# Side-chain changes in a minibinder against a Rieske domain protein

The target is a Rieske domain-containing protein from Pseudomonadota, possibly a single domain of it.

Target sequence: MYPKNAWYVACTPDELQDKPLGRQICGEHMVFYRAHEGRVAAVENFCPHRGAPLSLGYVENGNLVCGYHGLVMGCDGKTVEMPGQRVRGFPCNKTFAAVERYGFIWVWPATRPWPTRR

The site combines strand residues, including Tyr8, Val9, Arg101, Phe104, Trp106 and Trp108, with loop residues such as Pro3, Trp7, Tyr102 and Arg117. The binder is a helical protein of 76 residues.

Starting binder: SPLEFLRAALRKKGAKDPDEVQRKFKEVLKEAESIDEVFGGLLKLLREAGFTDKEIAKLFQDEVFVARLVELFEAQ

The two are predicted to dock like this:
């Protein structure tokens, strides 16, 4: 069992350019990408429409686009657009805190905020 | 030794001055207010000891290595 309340290196900045990058860390399937203004975003690597890996898609206008049916997801894990369908009723994907620091892209696999000193 | 995981990584790398790295890391543990300060402090020490960024990334992608760091921080 791996601690999820810790920072892990997902990749280096040069590995995360214009395409999404899939990683599995602490049993969580994640997709990393550069959202609006190049900020790093991390969401569950699972399209809420049909379960395709979002890492096989692309980034457009700061949003992650599923390569299967074109579902568009924001960095908050909410569906922004689904071609030919209403977006209401799609579940929100898990999001993960991700930061670019010390020359690496780090991810926090748990949903809790950063721990303070005990 | 609670620091054996770090000694093993330093030994495997052939790191420069491993005793000083351990001494400085003990100070990082003592002064850190959060787990991210432990991680940042160790990263700085590893760079000073001659680890490449690729080598450092592999350590922090290793869930066992990360788990031992968390255990040390939680143990105070």
């Amino acid at each position: 069992m791996y601690p999820k309340n810790a920072w892990y290196v997902a990749c280096t900045p040069d590995e995360l350019q214009d395409k999404p990058l899939g990683r599995q860390i602490c049993g969580e399937h994640m997709v990393f990408y550069r959202a609006h203004e190049g900020r790093v975003a991390a969401v569950e690597n699972f399209c809420p429409h049909r379960g395709a890996p979002l890492s096989l898609g692309y980034v457009e206008n700061g949003n992650l686009v599923c390569g299967y049916h074109g579902l568009v997801m924001g960095c908050d894990g909410k569906t922004v657009e689904m071609p030919g369908q209403r977006v209401r009723g799609f579940p929100c994907n898990k999001t993960f805190a991700a930061v670019e620091r010390y020359g690496f892209i780090w991810v926090w696999p748990a949903t809790r905020p950063w721990p303070t000193r005990r | 030794s609670p620091l054996e995981f770090l000694r093993a990584a330093l030994r495997k790398k052939g790191a420069k001055d491993p005793d000083e790295v351990q001494r400085k890391f003990k100070e990082v543990l003592k002064e850190a207010e959060s787990i991210d300060e432990v991680f940042g402090g160790l990263l700085k020490l590893l760079r000073e000891a001659g680890f490449t960024d690729k080598e450092i990334a592999k350590l922090f992608q290793d869930e066992v290595f990360v788990a031992r760091l968390v255990e040390l921080f939680e143990a105070q």

All structures and binding effects described here are predicted by computation, and none is measured in a laboratory. Each round makes one change to the reference, the best design so far. The changed residue is always the binder's, and the partners it contacts are the target's.

## Round 1

Problem: Ile56, in helix 4, packs against Phe104. What does alanine in place of Ile56 do?

Solution: Computed binding stays about level, so the reference stands. Alanine hardly reaches Phe104, which suggests that this particular contact is dispensable.

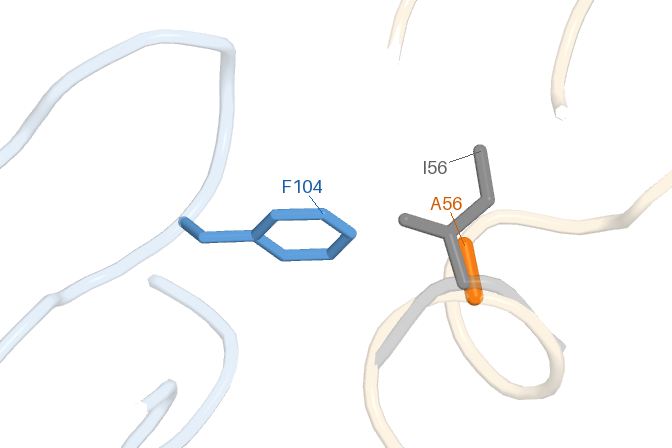
Alanine (orange) in place of Ile56 (gray), with target Phe104 (blue). Only one of the repeated predictions is pictured each time, with dashes for its possible hydrogen bonds; a bond that most other predictions lack is treated as absent in the text.

## Round 2

Problem: Glu33, in a loop, rests against Arg117. What follows from lysine in place of Glu33?

Solution: Predicted affinity is similar, and glutamate stays. Lysine only grazes Arg117, so charge pairing here probably contributes little.

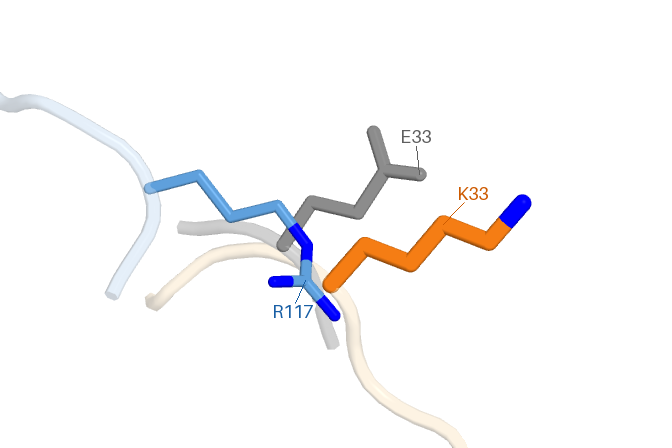
Lysine in place of Glu33, with target Arg117.

## Round 3

Problem: Glu63, in helix 5, touches Tyr2, Tyr8 and Cys26 and hydrogen-bonds to the Cys26 backbone. How does the shorter aspartate fare in place of Glu63?

Solution: The predicted effect is neutral, and the reference stands. Aspartate keeps both tyrosines but loses Cys26. Binder Val70 leaves Pro3, while binder Gln61 gains a hydrogen bond to the Val9 backbone, possibly offsetting the losses.

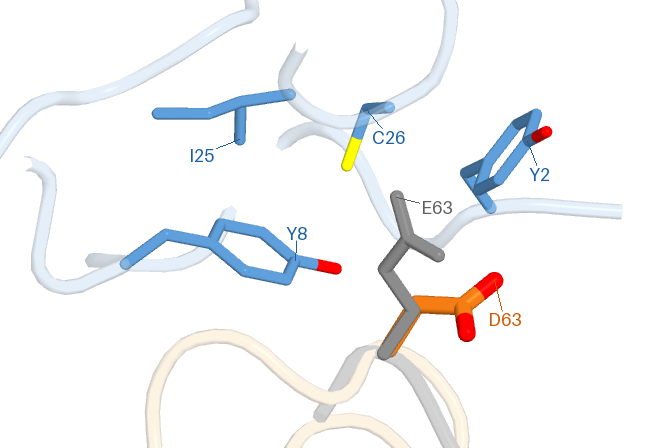
Aspartate in place of Glu63, with target Tyr2, Tyr8, Ile25 and Cys26.

## Round 4

Problem: Ala32, in a loop, has no lasting target contact. What does glycine in place of Ala32 do?

Solution: Computed binding hardly moves, and alanine stays. Glycine also makes no steady contact, and its flexibility seems tolerated.

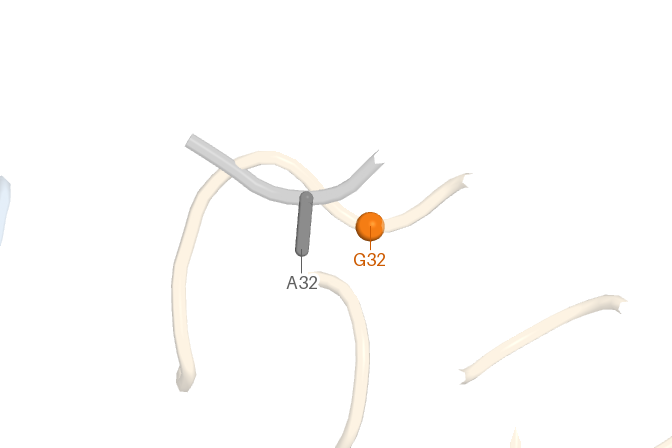
Glycine in place of Ala32, with no target residue close enough to show.

## Round 5

Problem: Ile35, in helix 3, packs against Trp108. What happens with valine, one carbon smaller, in place of Ile35?

Solution: Computed binding goes up sharply, and this variant becomes the reference. Valine leaves Trp108 and just brushes Arg118. Binder Asp36 gains packing and hydrogen bonds with Tyr102, while binder Val70 loses Pro3. Removing bulk beside Trp108 may let the helix settle better.

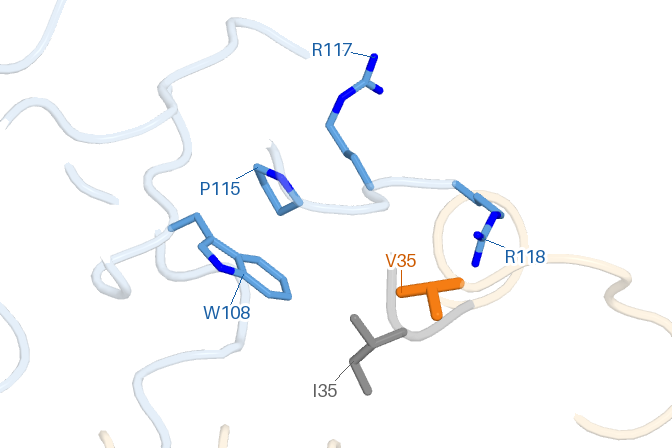
Valine in place of Ile35, with target Trp108, Pro115, Arg117 and Arg118.

## Round 6

Problem: Ser34, in the loop before helix 3, lies against Arg118. What does glutamate in place of Ser34 do?

Solution: The change is predicted to weaken binding and is dropped. Glutamate scarcely meets Arg117, and although binder Val70 gains target Ala6, binder Asp36 loses its Tyr102 contacts. Serine often caps the start of a helix, so replacing it may shift helix 3.

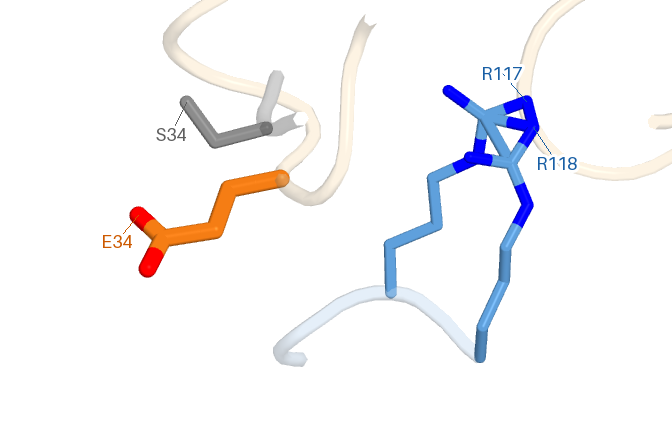
Glutamate in place of Ser34, with target Arg117 and Arg118.

## Round 7

Problem: Asp36, in helix 3, forms a salt bridge with Arg101, touches Tyr102 and Arg118, and hydrogen-bonds to Tyr102 through both backbone and side chain. What follows from proline in place of Asp36?

Solution: Predicted affinity is far lower, and the reference stands. No reliable bound arrangement emerges, so new contacts cannot be assigned. Proline lacks a backbone amide hydrogen and restricts backbone geometry, either of which could disrupt this region.

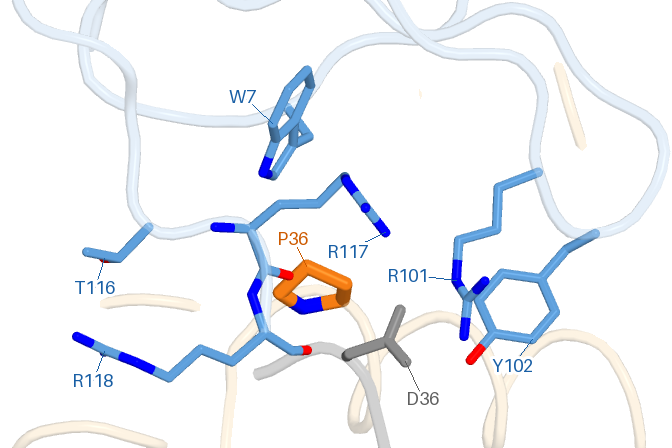
Proline in place of Asp36, overlaid on the reference pose, with target residues including Trp7, Arg101 and Tyr102.

## Round 8

Problem: Asp36 still has its salt bridge to Arg101 and hydrogen bonds to Tyr102. What follows from leucine in place of Asp36?

Solution: This variant is predicted to bind more tightly and becomes the reference. Leucine nestles against Trp7, Arg101, Tyr102 and Trp106. Target Arg117 also gains a hydrogen bond with the backbone of binder Ala32 and packing from binder Phe73. The largely aromatic patch around position 36 apparently prefers a nonpolar side chain to a salt bridge.

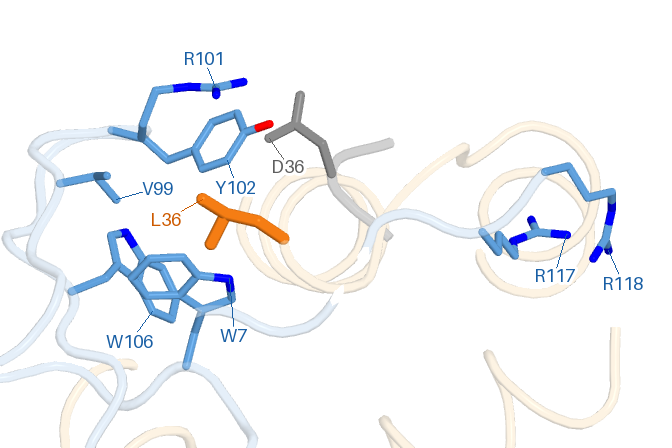
Leucine in place of Asp36, with target residues including Trp7, Arg101, Tyr102 and Trp106.

## Round 9

Problem: Phe73, in helix 5, leans on Arg117. How does lysine fare in place of Phe73?

Solution: Predicted affinity is about the same, and phenylalanine stays. Lysine finds no steady partner, and binder Ala32 loses its bond to Arg117, suggesting that neither Arg117 contact matters much.

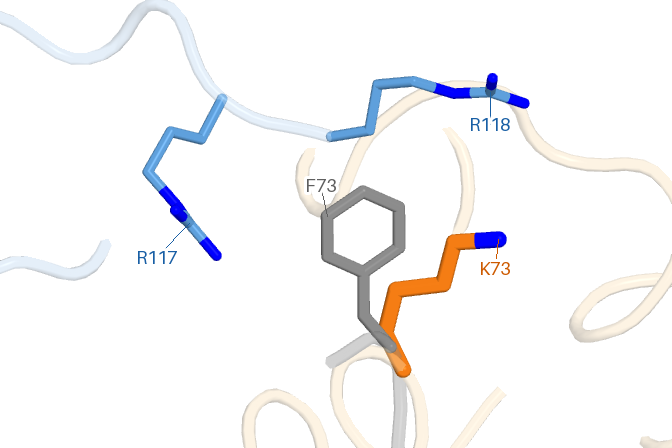
Lysine in place of Phe73, with target Arg117 and Arg118.

## Round 10

Problem: Ala67, in helix 5, touches Pro3. What does leucine in place of Ala67 do?

Solution: Computed binding holds steady, and alanine stays. Leucine also touches Pro3, now joined by binder Glu63, while binder Ala32 loses its bond to Arg117. Extra bulk here seems to add little.

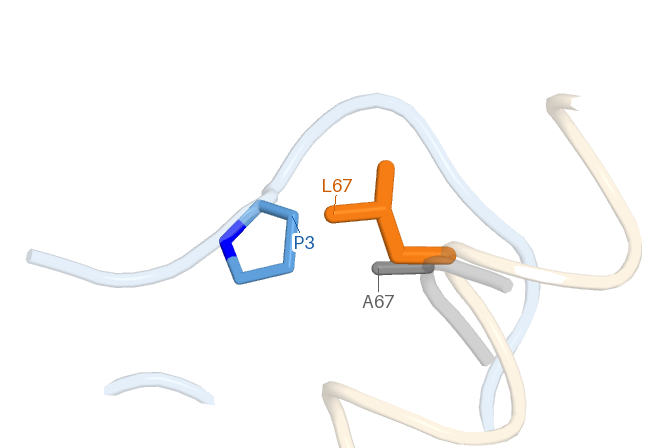
Leucine in place of Ala67, with target Pro3.

## Round 11

Problem: Gln61, in helix 4, packs against Val9 and, in the current reference, hydrogen-bonds to its backbone. What happens with leucine in place of Gln61?

Solution: The predicted effect is strongly negative, and glutamine stays. The variant cannot be placed on the target with confidence. Leucine's side chain cannot hydrogen-bond, so it probably leaves a polar group on the target strand without a partner.

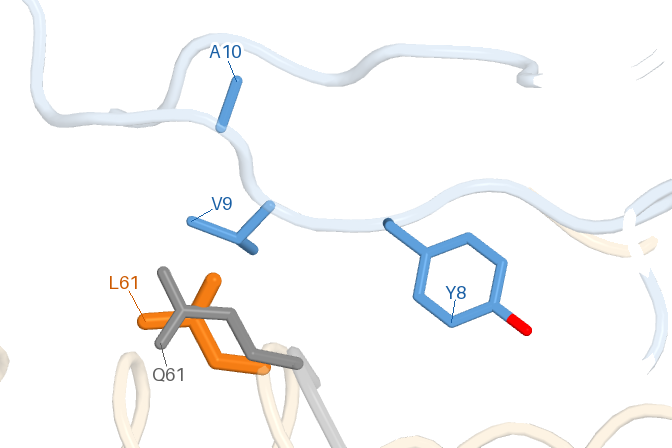
Leucine in place of Gln61, with target Tyr8, Val9 and Ala10.

## Round 12

Problem: Val35, in helix 3, now makes only glancing contact with Trp7. What happens with glutamine in place of Val35?

Solution: The change is predicted to strengthen binding greatly and enters the reference. Glutamine hydrogen-bonds to the backbones of Asn5 and Trp7 and packs against Ala6 and Trp7, while binder Lys44 gains contact with Tyr102. An amide can both donate and accept hydrogen bonds, which likely suits this loop's exposed backbone.

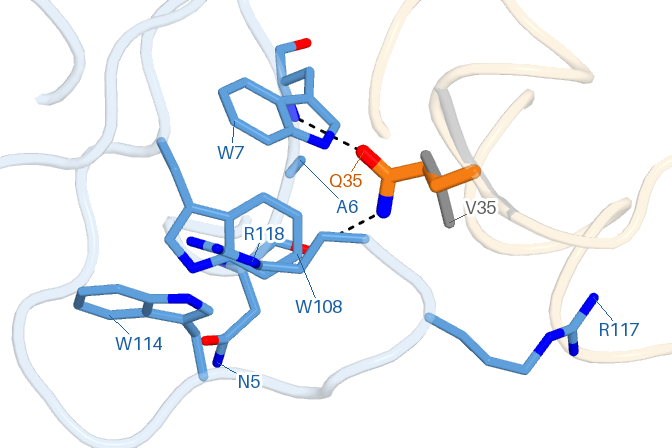
Glutamine in place of Val35, with target residues including Asn5, Ala6 and Trp7.

## Round 13

Problem: Gln35 bonds to the backbones of Asn5 and Trp7. How does tryptophan fare in place of Gln35?

Solution: Computed binding goes down steeply, and glutamine stays. Tryptophan presses against Asn5, Ala6 and Trp108 without those hydrogen bonds, and binder Lys44 loses Tyr102. A bulky ring apparently cannot replace the amide's pairing.

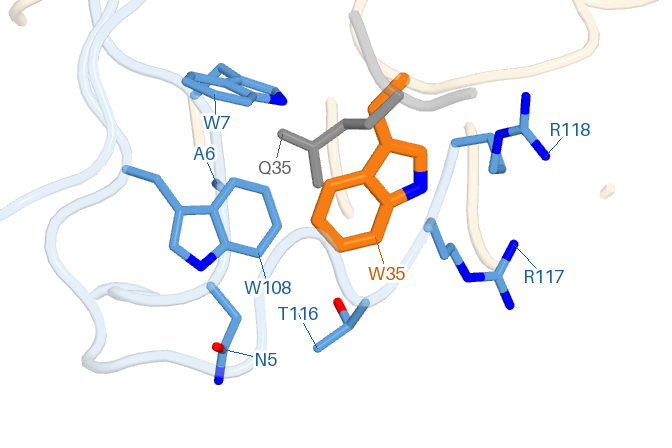
Tryptophan in place of Gln35, with target residues including Asn5, Ala6, Trp7 and Trp108.

## Round 14

Problem: Leu36, in helix 3, now sits against Trp7, Arg101 and Trp106. What does glutamate in place of Leu36 do?

Solution: The variant is predicted to bind more weakly, so leucine stays. Glutamate touches only Trp7 and forms no salt bridge with Arg101. Elsewhere in the binder, Gln35 loses its Trp7 packing, Lys44 its Tyr102 contact and Gln61 its Val9 hydrogen bond, though Glu63 bonds to the Cys26 backbone. Burying a charge among aromatic rings is probably costly.

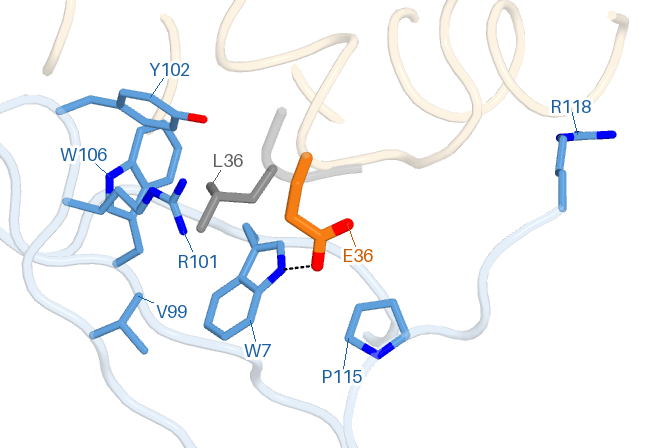
Glutamate in place of Leu36, with target residues including Trp7, Arg101 and Trp106.

## Round 15

Problem: Ala57, in helix 4, touches Phe104. What follows from methionine in place of Ala57?

Solution: Predicted affinity is essentially unchanged, and alanine stays. Methionine keeps Phe104 and adds Val9, Cys11 and Thr12. The contacts do not explain why this brings no gain.

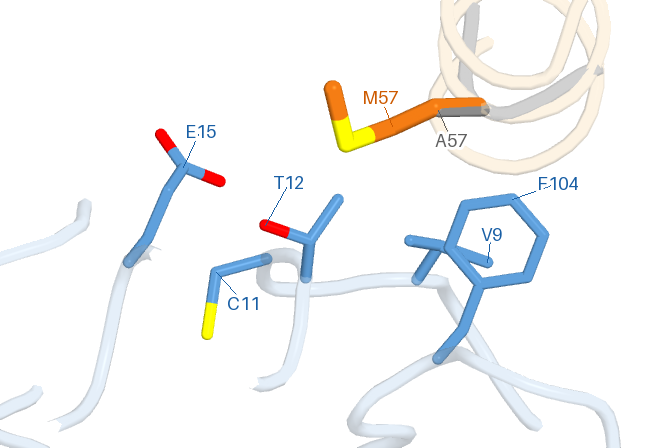
Methionine in place of Ala57, with target residues including Val9, Cys11, Thr12 and Phe104.

## Round 16

Problem: Loop residue Ser34 now just skims Arg117. What does threonine in place of Ser34 do?

Solution: The predicted effect is neutral, and serine stays. Threonine lightly brushes Thr116 and Arg117, and binder Glu63 bonds to the Cys26 backbone. Unlike glutamate, threonine retains a hydroxyl that could cap the helix.

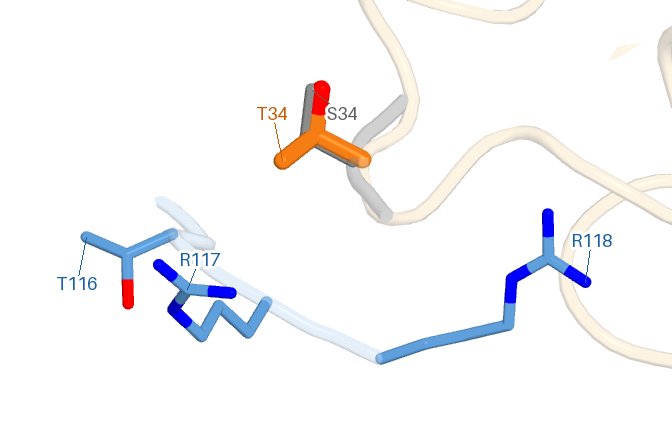
Threonine in place of Ser34, with target Thr116, Arg117 and Arg118.

## Round 17

Problem: Ala57 still rests on Phe104. What follows from phenylalanine in place of Ala57?

Solution: Computed binding goes down, and the change is dropped. The ring contacts Val9, Ala10, Cys11 and Phe104, but binder Gln61 loses both its packing and its hydrogen bond with Val9. A rigid ring may displace Gln61 where flexible methionine does not.

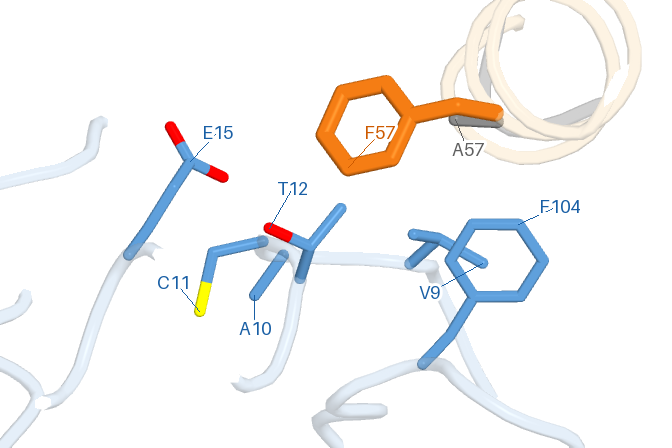
Phenylalanine in place of Ala57, with target residues including Val9, Ala10, Cys11 and Phe104.

## Round 18

Problem: Binder Ala8, in helix 1, has no persistent target contact. How does aspartate fare in place of Ala8?

Solution: Computed binding is much the same, and alanine stays. Aspartate likewise finds no partner, presumably because it lies outside the interface.

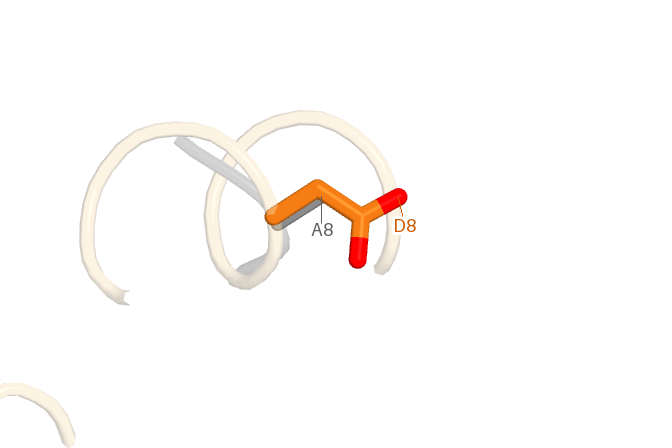
Aspartate in place of binder Ala8, with no target residue close enough to show.

## Round 19

Problem: Loop residue Glu33 now only grazes Arg117. What does lysine in place of Glu33 do in this reference?

Solution: The predicted effect is again neutral, and the reference stands. Lysine makes marginal contact with Arg118, and charge at this position still seems unimportant.

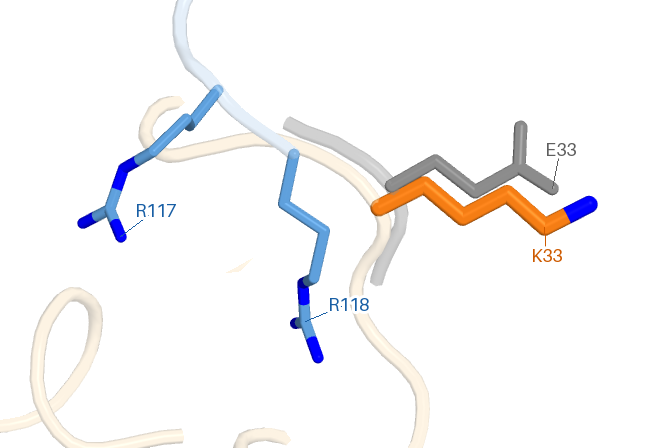
Lysine in place of Glu33, with target Arg117 and Arg118.

## What the target wants from a binder

The best design is that of round 12, with glutamine in place of Ile35 and leucine in place of Asp36. Its predicted affinity is far higher than the starting binder's, and its interface is modelled with confidence.

Final binder: SPLEFLRAALRKKGAKDPDEVQRKFKEVLKEAESQLEVFGGLLKLLREAGFTDKEIAKLFQDEVFVARLVELFEAQ

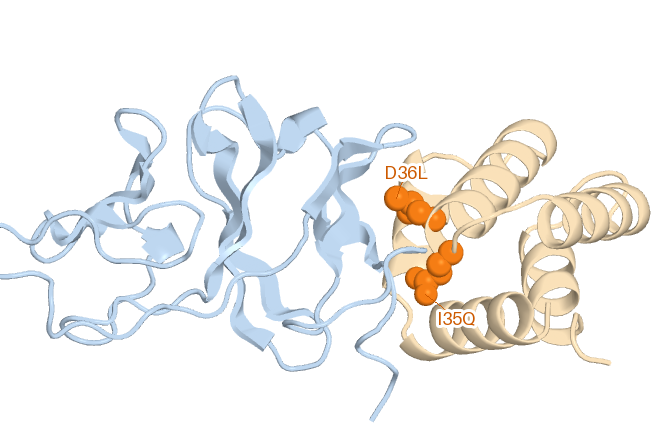
The final complex, with the target pale blue, the binder pale orange and the changed side chains as orange spheres.

The predictions favor glutamines that pair with the target's backbone, at binder position 35 for Asn5 and Trp7 and at 61 for Val9. At 36 they favor nonpolar leucine against Trp7, Arg101 and Trp106. Binder Phe39, Leu43 and Phe60 also cover the target's aromatic surface, and Phe60 and Arg47 bond to the backbones of Val9 and Tyr102 respectively, though no round tests these positions.

The predictions also favor serine or threonine at binder position 34 and a small or flexible side chain at 57, and are indifferent to the changes tried at 8, 32, 33, 56, 63, 67 and 73. They argue against glutamate at 34, bulky hydrophobic residues at 35, proline or a negative charge at 36, phenylalanine at 57, and losing the hydrogen-bonding side chain at 61.